# Side-chain substitutions in a nanobody against Giardia nuclear transport factor 2

A site that mixes hydrocarbon side chains with serines, asparagines and exposed backbone poses a chemical problem: a binder must cover the nonpolar atoms while compensating the polar ones for the water they lose. Here the site lies on nuclear transport factor 2 from Giardia intestinalis, and the binder is a 118-residue nanobody. All structures and binding effects described are computed, not measured.

Target sequence: MDPNSLASSFVQHYYSNFCNQATRANVLSLYSPTAQMIFNGTHCRGIEAIQQQLERMSFKTVNIPNPTISAMDLGGRYLVKVSGLLSIDDSNQPIGFAHVFVLGSNNGSFYIEGEIFSFAIN

Starting nanobody: EVQLVESGGGLVQPGGSLRLSCAASGFTLSYYLMSWVRQAPGKGLEWIGRIWVAGDTDYNPSLQSLVTISRDNSKNTLYLQMNSLRAEDTATYYCARARFFPRQFDYWGQGTTVTVSS

The two are predicted to dock like this:
């Protein structure tokens, strides 16, 4: 699998659900049961903690118009880095961000093993 | 252990209705994208539809007027409601836990058989 093609497809799918509060919960099925998430310094371990963190995110919409995506194949695991500017709700003040995933595979499917998300202040 | 157990199959008359159940154990069903798939005798697998974590559904366009997928999170159970059944709906019906990419499943039930016959 071409790492860049995989990363682009994954990121598009993730954000198409994550960026709207009504569909954000749909990303939960992408996580392994033992996945780790660090969201602006807050550590979540396991699918229940991640579900609770997703629910605590108060923003209704996120717009990420031109993300930069980089991917690296690490011997069957993929490191995916997304960076750029995002706008929350209808704010005209874009914020810098970095979003990193470690993707594993099982039976030809990919899943999130680890994730770090930071606004530019973390 | 992750397990999926389908039930509710049997013999039905053409034009009838049937609700299939899929009891999940070893995981919280509402945290996963879940699908129904069927296999008619001597045929390949046919995808019926799915329910997403947020509760939204989508269906195989050829079946969408005949089927409804729902779940009961308190019972950890997935349902497939089928209406206006025809002989070509005779098949073994499976529930499956879906994954992101590609369109693959990591766990399957053993299936429940529906026979539509006079």
């Amino acid at each position: 699998m071409d790492p860049n093609s995989l990363a682009s497809s994954f990121v598009q799918h993730y954000y198409s659900n994550f960026c709207n509060q009504a569909t954000r919960a749909n990303v939960l099925s992408l996580y392994s049961p033992t996945a780790q998430m660090i969201f602006n310094g807050t550590h979540c371990r396991g699918i229940e903690a991640i579900q609770q963190q997703l629910e605590r995110m108060s923003f209704k919409t996120v717009n990420i118009p031109n993300p930069t995506i980089s991917a690296m194949d690490l011997g069957g695991r993929y490191l995916v880095k997304v960076s750029g500017l995002l706008s929350i709700d209808d704010s005209n003040q874009p914020i810098g961000f970095a979003h990193v995933f470690v993707l594993g595979s099982n039976n030809g499917s990919f899943y999130i093993e680890g994730e770090i998300f930071s606004f530019a202040i973390n | 252990e992750v397990q999926l157990v389908e039930s509710g199959g049997g013999l039905v008359q053409p034009g009838g209705s049937l609700r299939l159940s899929c009891a999940a154990s070893g995981f919280t069903l509402s945290y996963y994208l879940m699908s129904w798939v069927r296999q008619a005798p001597g045929k390949g697998l046919e995808w019926i539809g799915r329910i997403w974590v947020a509760g939204d559904t989508d269906y195989n366009p050829s079946l969408q007027s005949l089927v409804t997928i729902s779940r009961d999170n308190s019972k950890n159970t997935l349902y497939l409601q089928m209406n206006s059944l025809r002989a070509e709906d005779t098949a073994t019906y499976y529930c499956a836990r879906a994954r992101f990419f590609p369109r693959q499943f990591d766990y399957w039930g053993q299936g429940t058989t529906v026979t539509v016959s006079s």

Residues are numbered sequentially along each chain, without an antibody numbering scheme. Substitutions are made in the nanobody's binding loops, CDR1 to CDR3. Each design is built on, and compared with, the best so far, called the parent.

## 1. Y31E

Y31E replaces a CDR1 tyrosine that rests against target Leu28, Ile47 and Glu48. Predicted binding is reduced, and the parent is kept. The complex cannot be modelled reliably, but glutamate plausibly suits neither the two hydrophobic side chains nor the negative charge of Glu48.

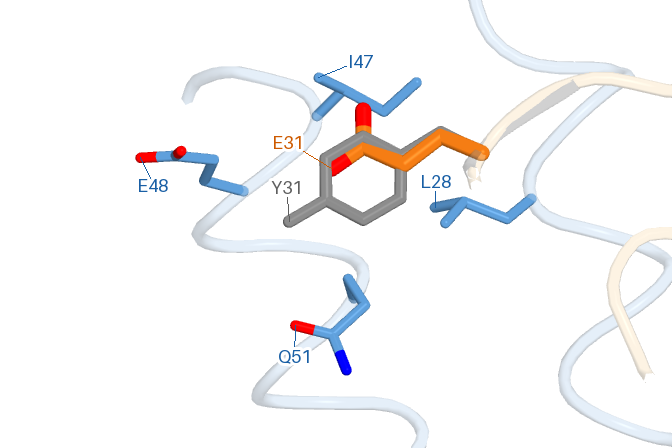
Y31E overlaid on the parent's pose near target Leu28, Ile47, Glu48 and Gln51, with the old side chain gray, the new one orange and target residues blue. These views use one predicted model apiece and draw its polar contacts as dashes; the description keeps to bonds found in a majority of the models.

## 2. A54L

In CDR2, A54L enlarges an alanine whose backbone hydrogen-bonds to target Asn26. The design is a poorer predicted binder and is set aside. Its placement on the target is uncertain; one possibility is that so close a backbone approach leaves little room for leucine.

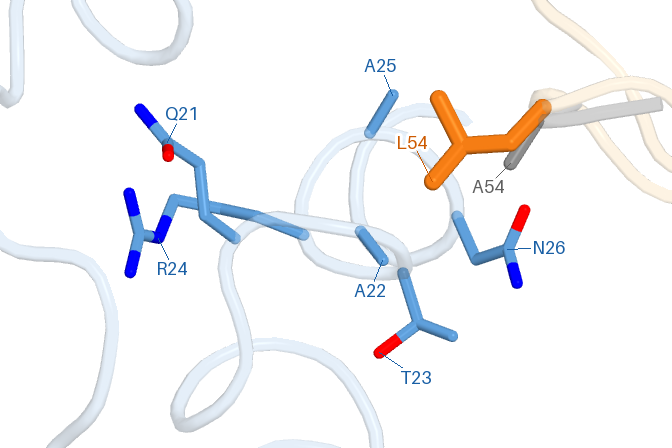
A54L overlaid on the parent's pose beside target Gln21 through Asn26.

## 3. Q104R

Q104R changes a CDR3 glutamine that only grazes target Asn107 and Ser109. Predicted binding is greatly improved, and this design becomes the parent.

Arg104 hydrogen-bonds to target Asn106, including its backbone, and to Ser109. Binder Phe100 now packs against the same two residues, and binder Asp56 gains a hydrogen bond to target Asn26. Arginine's length and multiple donors probably let it reach oxygens that glutamine cannot.

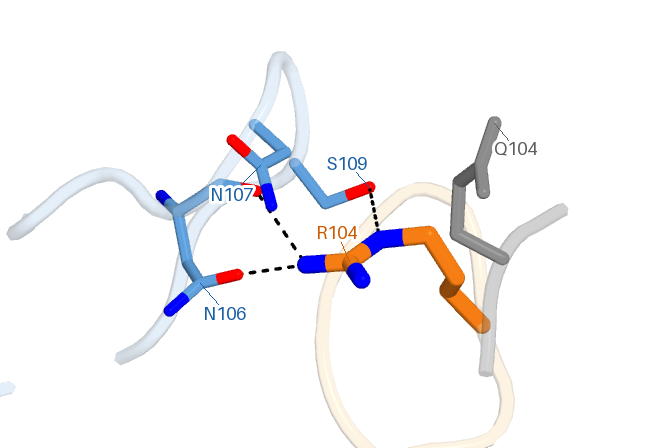
Q104R with target Asn106, Asn107 and Ser109.

## 4. L33Q+V53P

L33Q alters a CDR1 leucine that brushes target Ser29. V53P alters a CDR2 valine that contacts target Ala25, Asn26 and Leu28 and hydrogen-bonds through its backbone to Asn26. The design is predicted to bind better, and both substitutions are carried forward.

Gln33 remains peripheral, while Pro53 keeps only the packing on Ala25 and Asn26. Binder Tyr31 gains a hydrogen bond to target Glu48, but binder Arg103 loses its contacts with target His13, Ser29 and Leu30. Proline may stiffen CDR2 in a useful shape, although neither substitution can be credited alone.

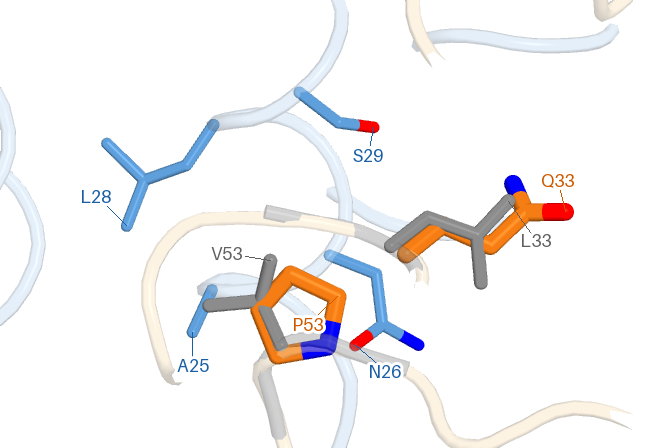
L33Q+V53P with target Ala25, Asn26, Leu28 and Ser29.

## 5. W52H+R99W

W52H shrinks a CDR2 tryptophan lying against target Asn26, and R99W replaces a CDR3 arginine that skims target Ser29, Tyr31, Ser32, Pro33 and Tyr111. The result is a large predicted loss, so the parent stays.

His52 still meets Asn26, and Trp99 packs on all of arginine's neighbours except Tyr111. However, binder Phe100 and Arg104 lose contacts with target Asn106, and binder Pro102 no longer packs on target Ser109. The bulky indole may displace CDR3, though His52 could also contribute.

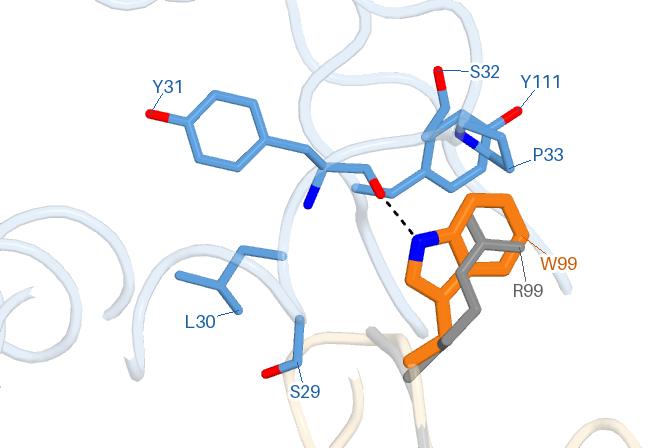
R99W with target Ser29 through Pro33 and Tyr111.

## 6. A54V+D56P

A54V+D56P changes two CDR2 residues that hydrogen-bond to target Asn26, Ala54 doing so through its backbone. Predicted binding is sharply reduced, and neither is kept. No dependable pose emerges. Valine may crowd the site, as suggested for leucine, and proline removes a polar side chain while constraining the loop.

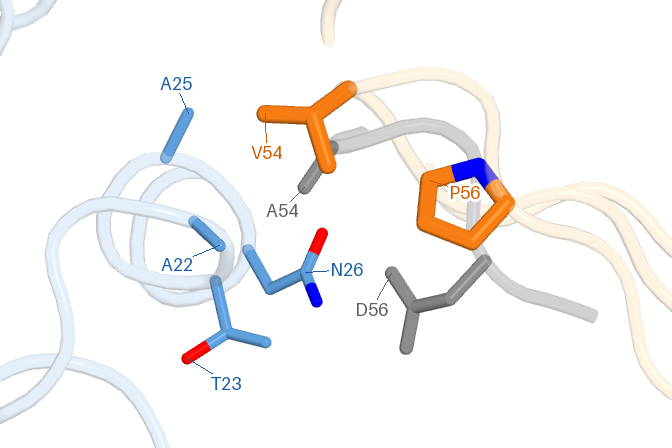
A54V+D56P with target Ala22, Thr23, Ala25 and Asn26.

## 7. D56N+R104E

D56N neutralizes the aspartate bonded to target Asn26, while R104E reverses the charge of the arginine bonded to target Asn106. This design is a far poorer predicted binder and is dropped.

Asn56 preserves its hydrogen bond, but Glu104 finds no lasting partner. Binder Phe100 leaves target Asn106 and Ser109, and binder Tyr31 loses its bond to target Glu48. The likelier cause is R104E, since a carboxylate cannot replace arginine's donors.

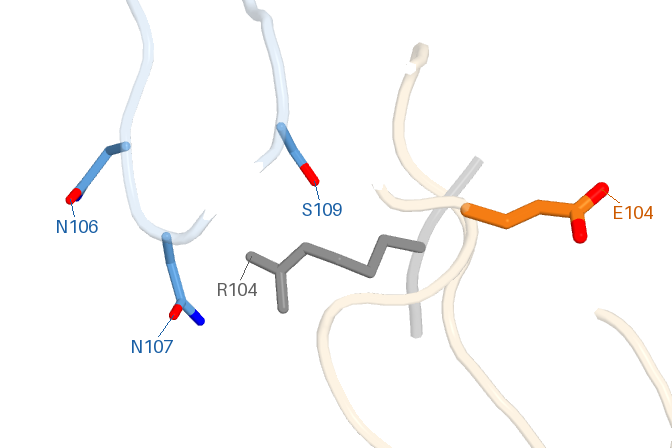
R104E with target Asn106, Asn107 and Ser109.

## 8. Y31F

Y31F removes the hydroxyl from the CDR1 tyrosine, which packs against target Leu28, Ile47, Glu48 and Gln51 and hydrogen-bonds to Glu48. The design is predicted to bind much worse, and tyrosine stays.

Phe31 keeps the packing and adds a main-chain hydrogen bond with target Ser29, but the bond to Glu48 disappears. A ring alone appears insufficient here; the hydroxyl probably suits the polar edge of this patch.

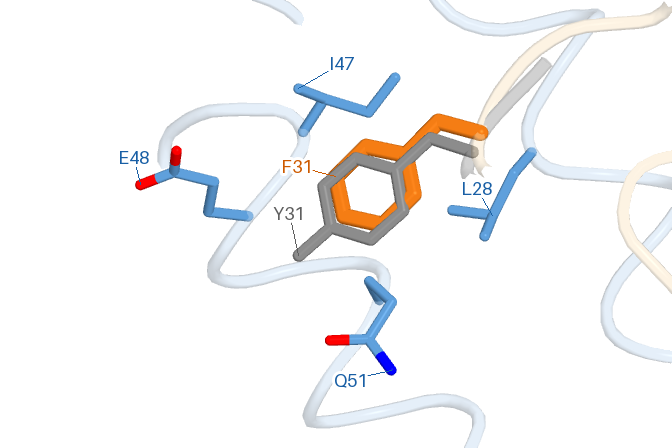
Y31F with target Leu28, Ile47, Glu48 and Gln51.

## 9. F101L

F101L replaces a CDR3 phenylalanine whose ring covers Ser9, Phe10 and His13 on a target helix and whose backbone pairs with that of target Phe110. A large predicted loss follows, leaving the parent in place.

Leu101 packs on Phe110 but lacks both the helix contacts and the backbone bond, and its neighbour Phe100 changes partners. The longer, flat ring probably bridges helix and strand in a way that leucine cannot.

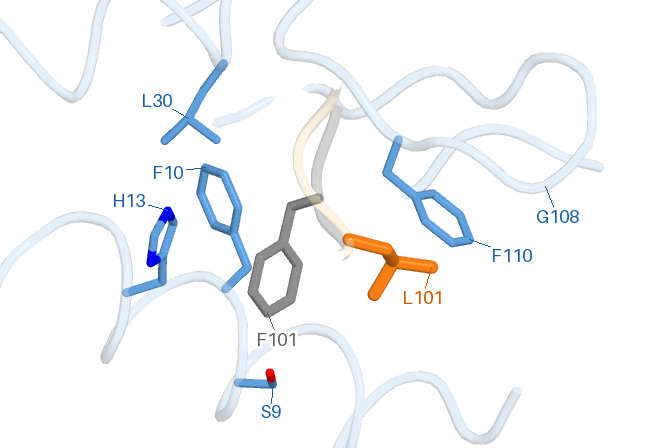
F101L with target Ser9, Phe10, His13, Leu30, Gly108 and Phe110.

## 10. R99G+R104K

R99G removes a side chain loosely touching the target around Ser29, Pro33 and Tyr111, and R104K replaces the arginine bonded to target Asn106. Predicted binding is greatly reduced, and the pair is discarded.

Gly99 makes only marginal contacts, Lys104 merely brushes target Gly108, and binder Phe100 again leaves Asn106 and Ser109. Positive charge alone may not suffice at position 104, but glycine could also loosen CDR3.

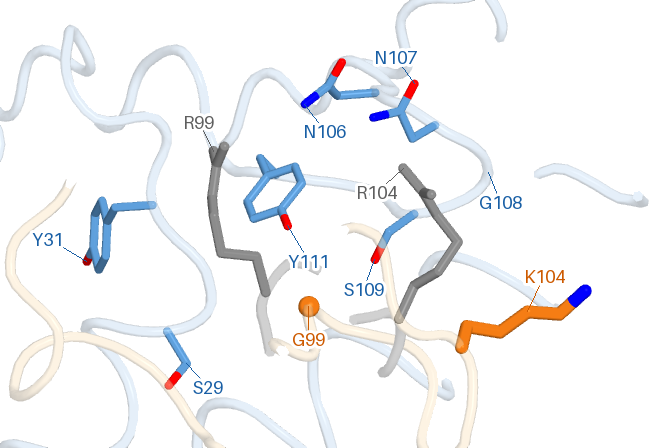
R99G+R104K with target Ser29, Tyr31, Asn106 through Ser109, and Tyr111.

## 11. Y31F+Y32Q

Y31F+Y32Q changes adjacent CDR1 tyrosines. The first occupies the patch around target Ile47 and bonds to Glu48; the second lightly touches target Ser29, Pro33 and Ile47. The design is predicted to bind worse and is not retained.

Phe31 again keeps its packing without the Glu48 bond, and Gln32 stays peripheral. The missing hydroxyl is a likely cost, but the contacts do not explain why the loss is smaller than with Y31F alone.

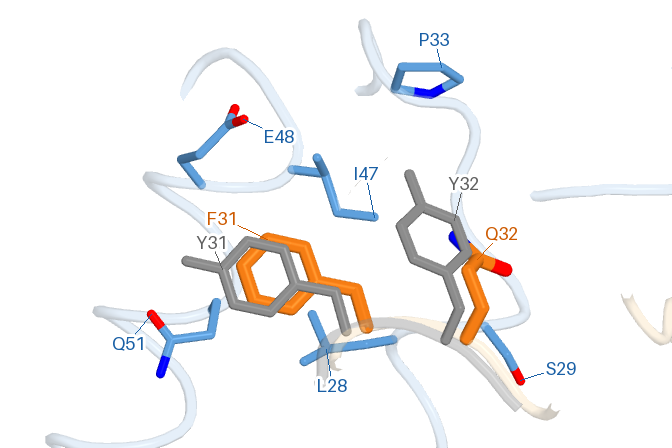
Y31F+Y32Q with target Leu28, Ser29, Pro33, Ile47, Glu48 and Gln51.

## 12. Y31H+R104Q

Y31H puts a smaller ring in place of the tyrosine on target Leu28, Ile47, Glu48 and Gln51. R104Q returns the arginine bonded to target Asn106 to glutamine. The predicted loss is large, and the parent stands. No trustworthy pose is found, but designs 3 and 8 suggest that both positions could contribute.

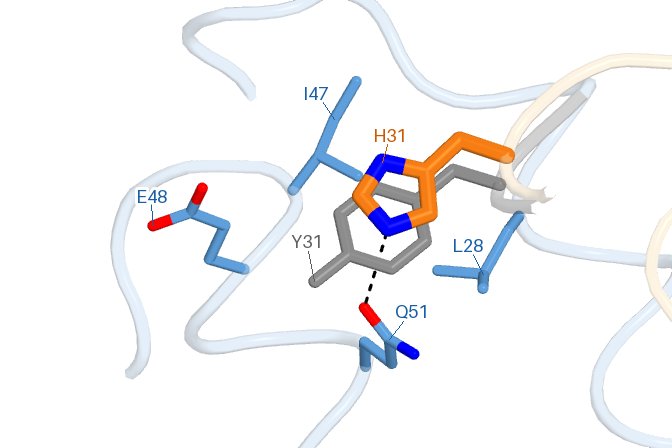
Y31H with target Leu28, Ile47, Glu48 and Gln51.

## 13. P53T+F100H

P53T replaces the proline against target Ala25 and Asn26, while F100H replaces the CDR3 ring against target Asn106, Ser109, Phe110 and Tyr111. The design is a much poorer predicted binder and is set aside.

Thr53 packs on target Ala25 and Leu28 and makes a backbone bond to Asn26. His100 loses Asn106 but pairs with the backbone of target Ser29. Binder Tyr31, Pro102 and Arg104 each lose a hydrogen bond, suggesting a wider shift that either substitution could cause.

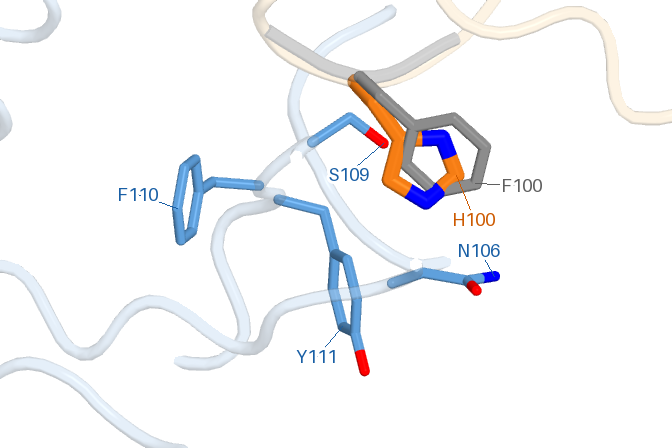
F100H with target Asn106, Ser109, Phe110 and Tyr111.

## 14. W52L+R103P

W52L trims the tryptophan on target Asn26, and R103P replaces a CDR3 arginine that has no persistent target contact. The design is predicted to bind far better and becomes the parent.

Leu52 still packs on Asn26, and Pro103 just reaches target Ser109. Binder Phe100 gains a main-chain bond with target Ser29, although it and Pro102 stop packing on Ser109. Binder Arg104 exchanges its bond to target Asn106 for packing on Asn107 and a bond to that residue's backbone. Proline may preorganize CDR3, but its effect cannot be separated from that of Leu52.

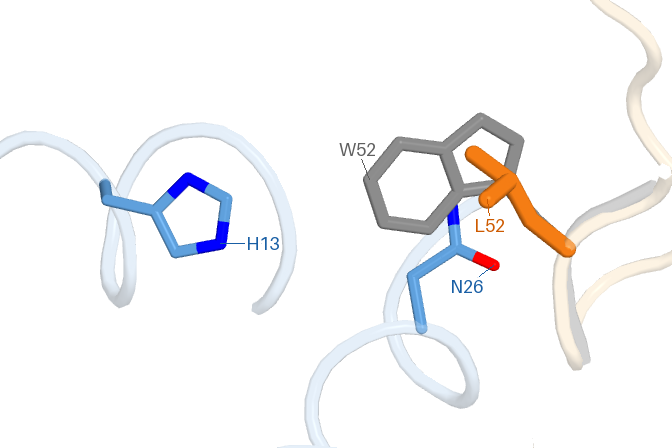
W52L with target His13 and Asn26.

## 15. D56N+F100H

D56N alters the aspartate bonded to target Asn26. F100H alters the phenylalanine that now contacts target Asn106 and Tyr111 and pairs with the Ser29 backbone. Predicted binding is essentially unchanged, so the parent is retained.

Both hydrogen bonds survive, and His100 packs on target Phe110 and Tyr111. Position 56 thus seems not to need a charge. The tolerance of histidine also points toward P53T as the liability in design 13, although the parents differ.

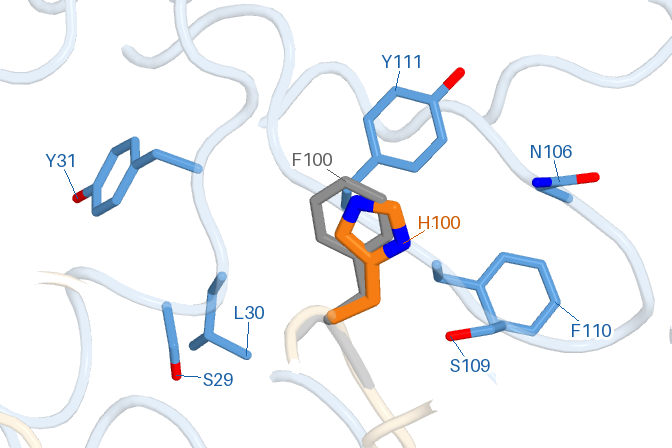
F100H with target Ser29 through Tyr31, Asn106, and Ser109 through Tyr111.

## 16. P53Q+D56Q

P53Q+D56Q places glutamine at two CDR2 positions, where proline lies against target Ala25 and Asn26 and aspartate bonds to Asn26. Predicted binding is strongly reduced, and neither substitution is kept.

Gln53 bonds to the backbone of target Leu28, while Gln56 only grazes target Ala25 and Glu55. Binder Tyr31 loses a main-chain bond with target Ser29, and binder Arg104 releases target Asn107. The longer, flexible side chains may pull CDR2 away from Asn26 and unsettle the other loops.

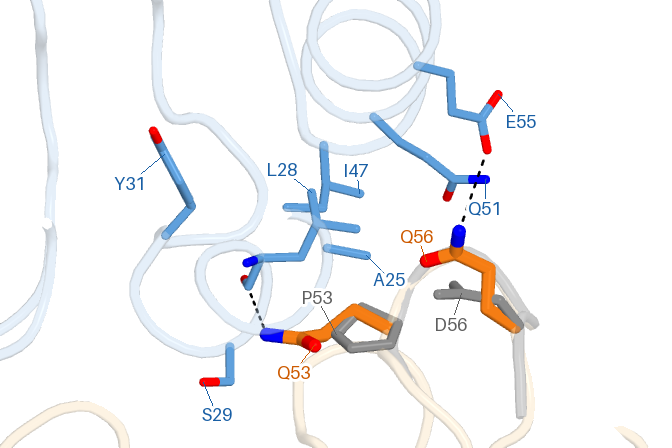
P53Q+D56Q, with the parent overlaid on the new pose, near target Ala25, Leu28, Ser29 and Glu55.

## 17. P53Q

P53Q alone replaces the proline on target Ala25 and Asn26. The design is a poorer predicted binder, and proline stays.

Gln53 keeps that packing and adds hydrogen bonds to target Asn26 and Ser29, but binder Tyr31 loses its main-chain bond with Ser29. Proline's constraint is probably worth more than the added bonds. The steeper loss in design 16 suggests that D56Q carries a further cost.

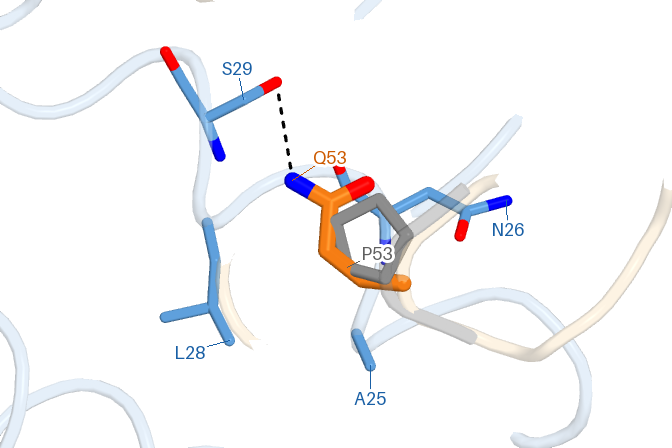
P53Q with target Ala25, Asn26, Leu28 and Ser29.

## What the target favors

The best design is design 14, which carries L33Q+W52L+V53P+R103P+Q104R. It is predicted to bind far better than the starting nanobody, and its interface is modelled with confidence.

Final sequence: EVQLVESGGGLVQPGGSLRLSCAASGFTLSYYQMSWVRQAPGKGLEWIGRILPAGDTDYNPSLQSLVTISRDNSKNTLYLQMNSLRAEDTATYYCARARFFPPRFDYWGQGTTVTVSS

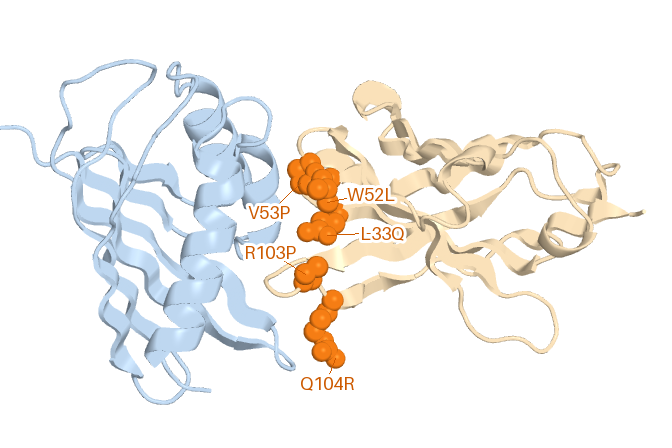
The final complex, with the target pale blue, the binder pale orange and side chains that differ from the start as orange spheres.

The predictions favor two aromatic anchors on the binder: Tyr31 against target Leu28, Ile47, Glu48 and Gln51, and Phe101 against target Ser9, Phe10 and His13. Tyrosine is preferred over phenylalanine at 31, although its bond to Glu48 is not evident in the final complex. Arginine is favored at 104, where it donates hydrogen bonds around target Asn106 and Asn107. The backbones of binder residues 31 and 100 to 102 add bonds to target Ser29, Ser109 and Phe110.

Around target Asn26, the predictions favor a compact CDR2, with proline at 53, alanine at 54 and a short hydrogen-bonding side chain at 56. Leu52 and Pro103 are supported only as a pair, and Gln33 only alongside Pro53. Asn56 and His100 are tolerated together.

The predictions argue against replacing either anchor, enlarging Ala54, lengthening residue 56 or exchanging Pro53 for a flexible polar residue. Tryptophan or glycine at 99, and glutamate or lysine at 104, also look unfavorable, though each appears only in a double substitution.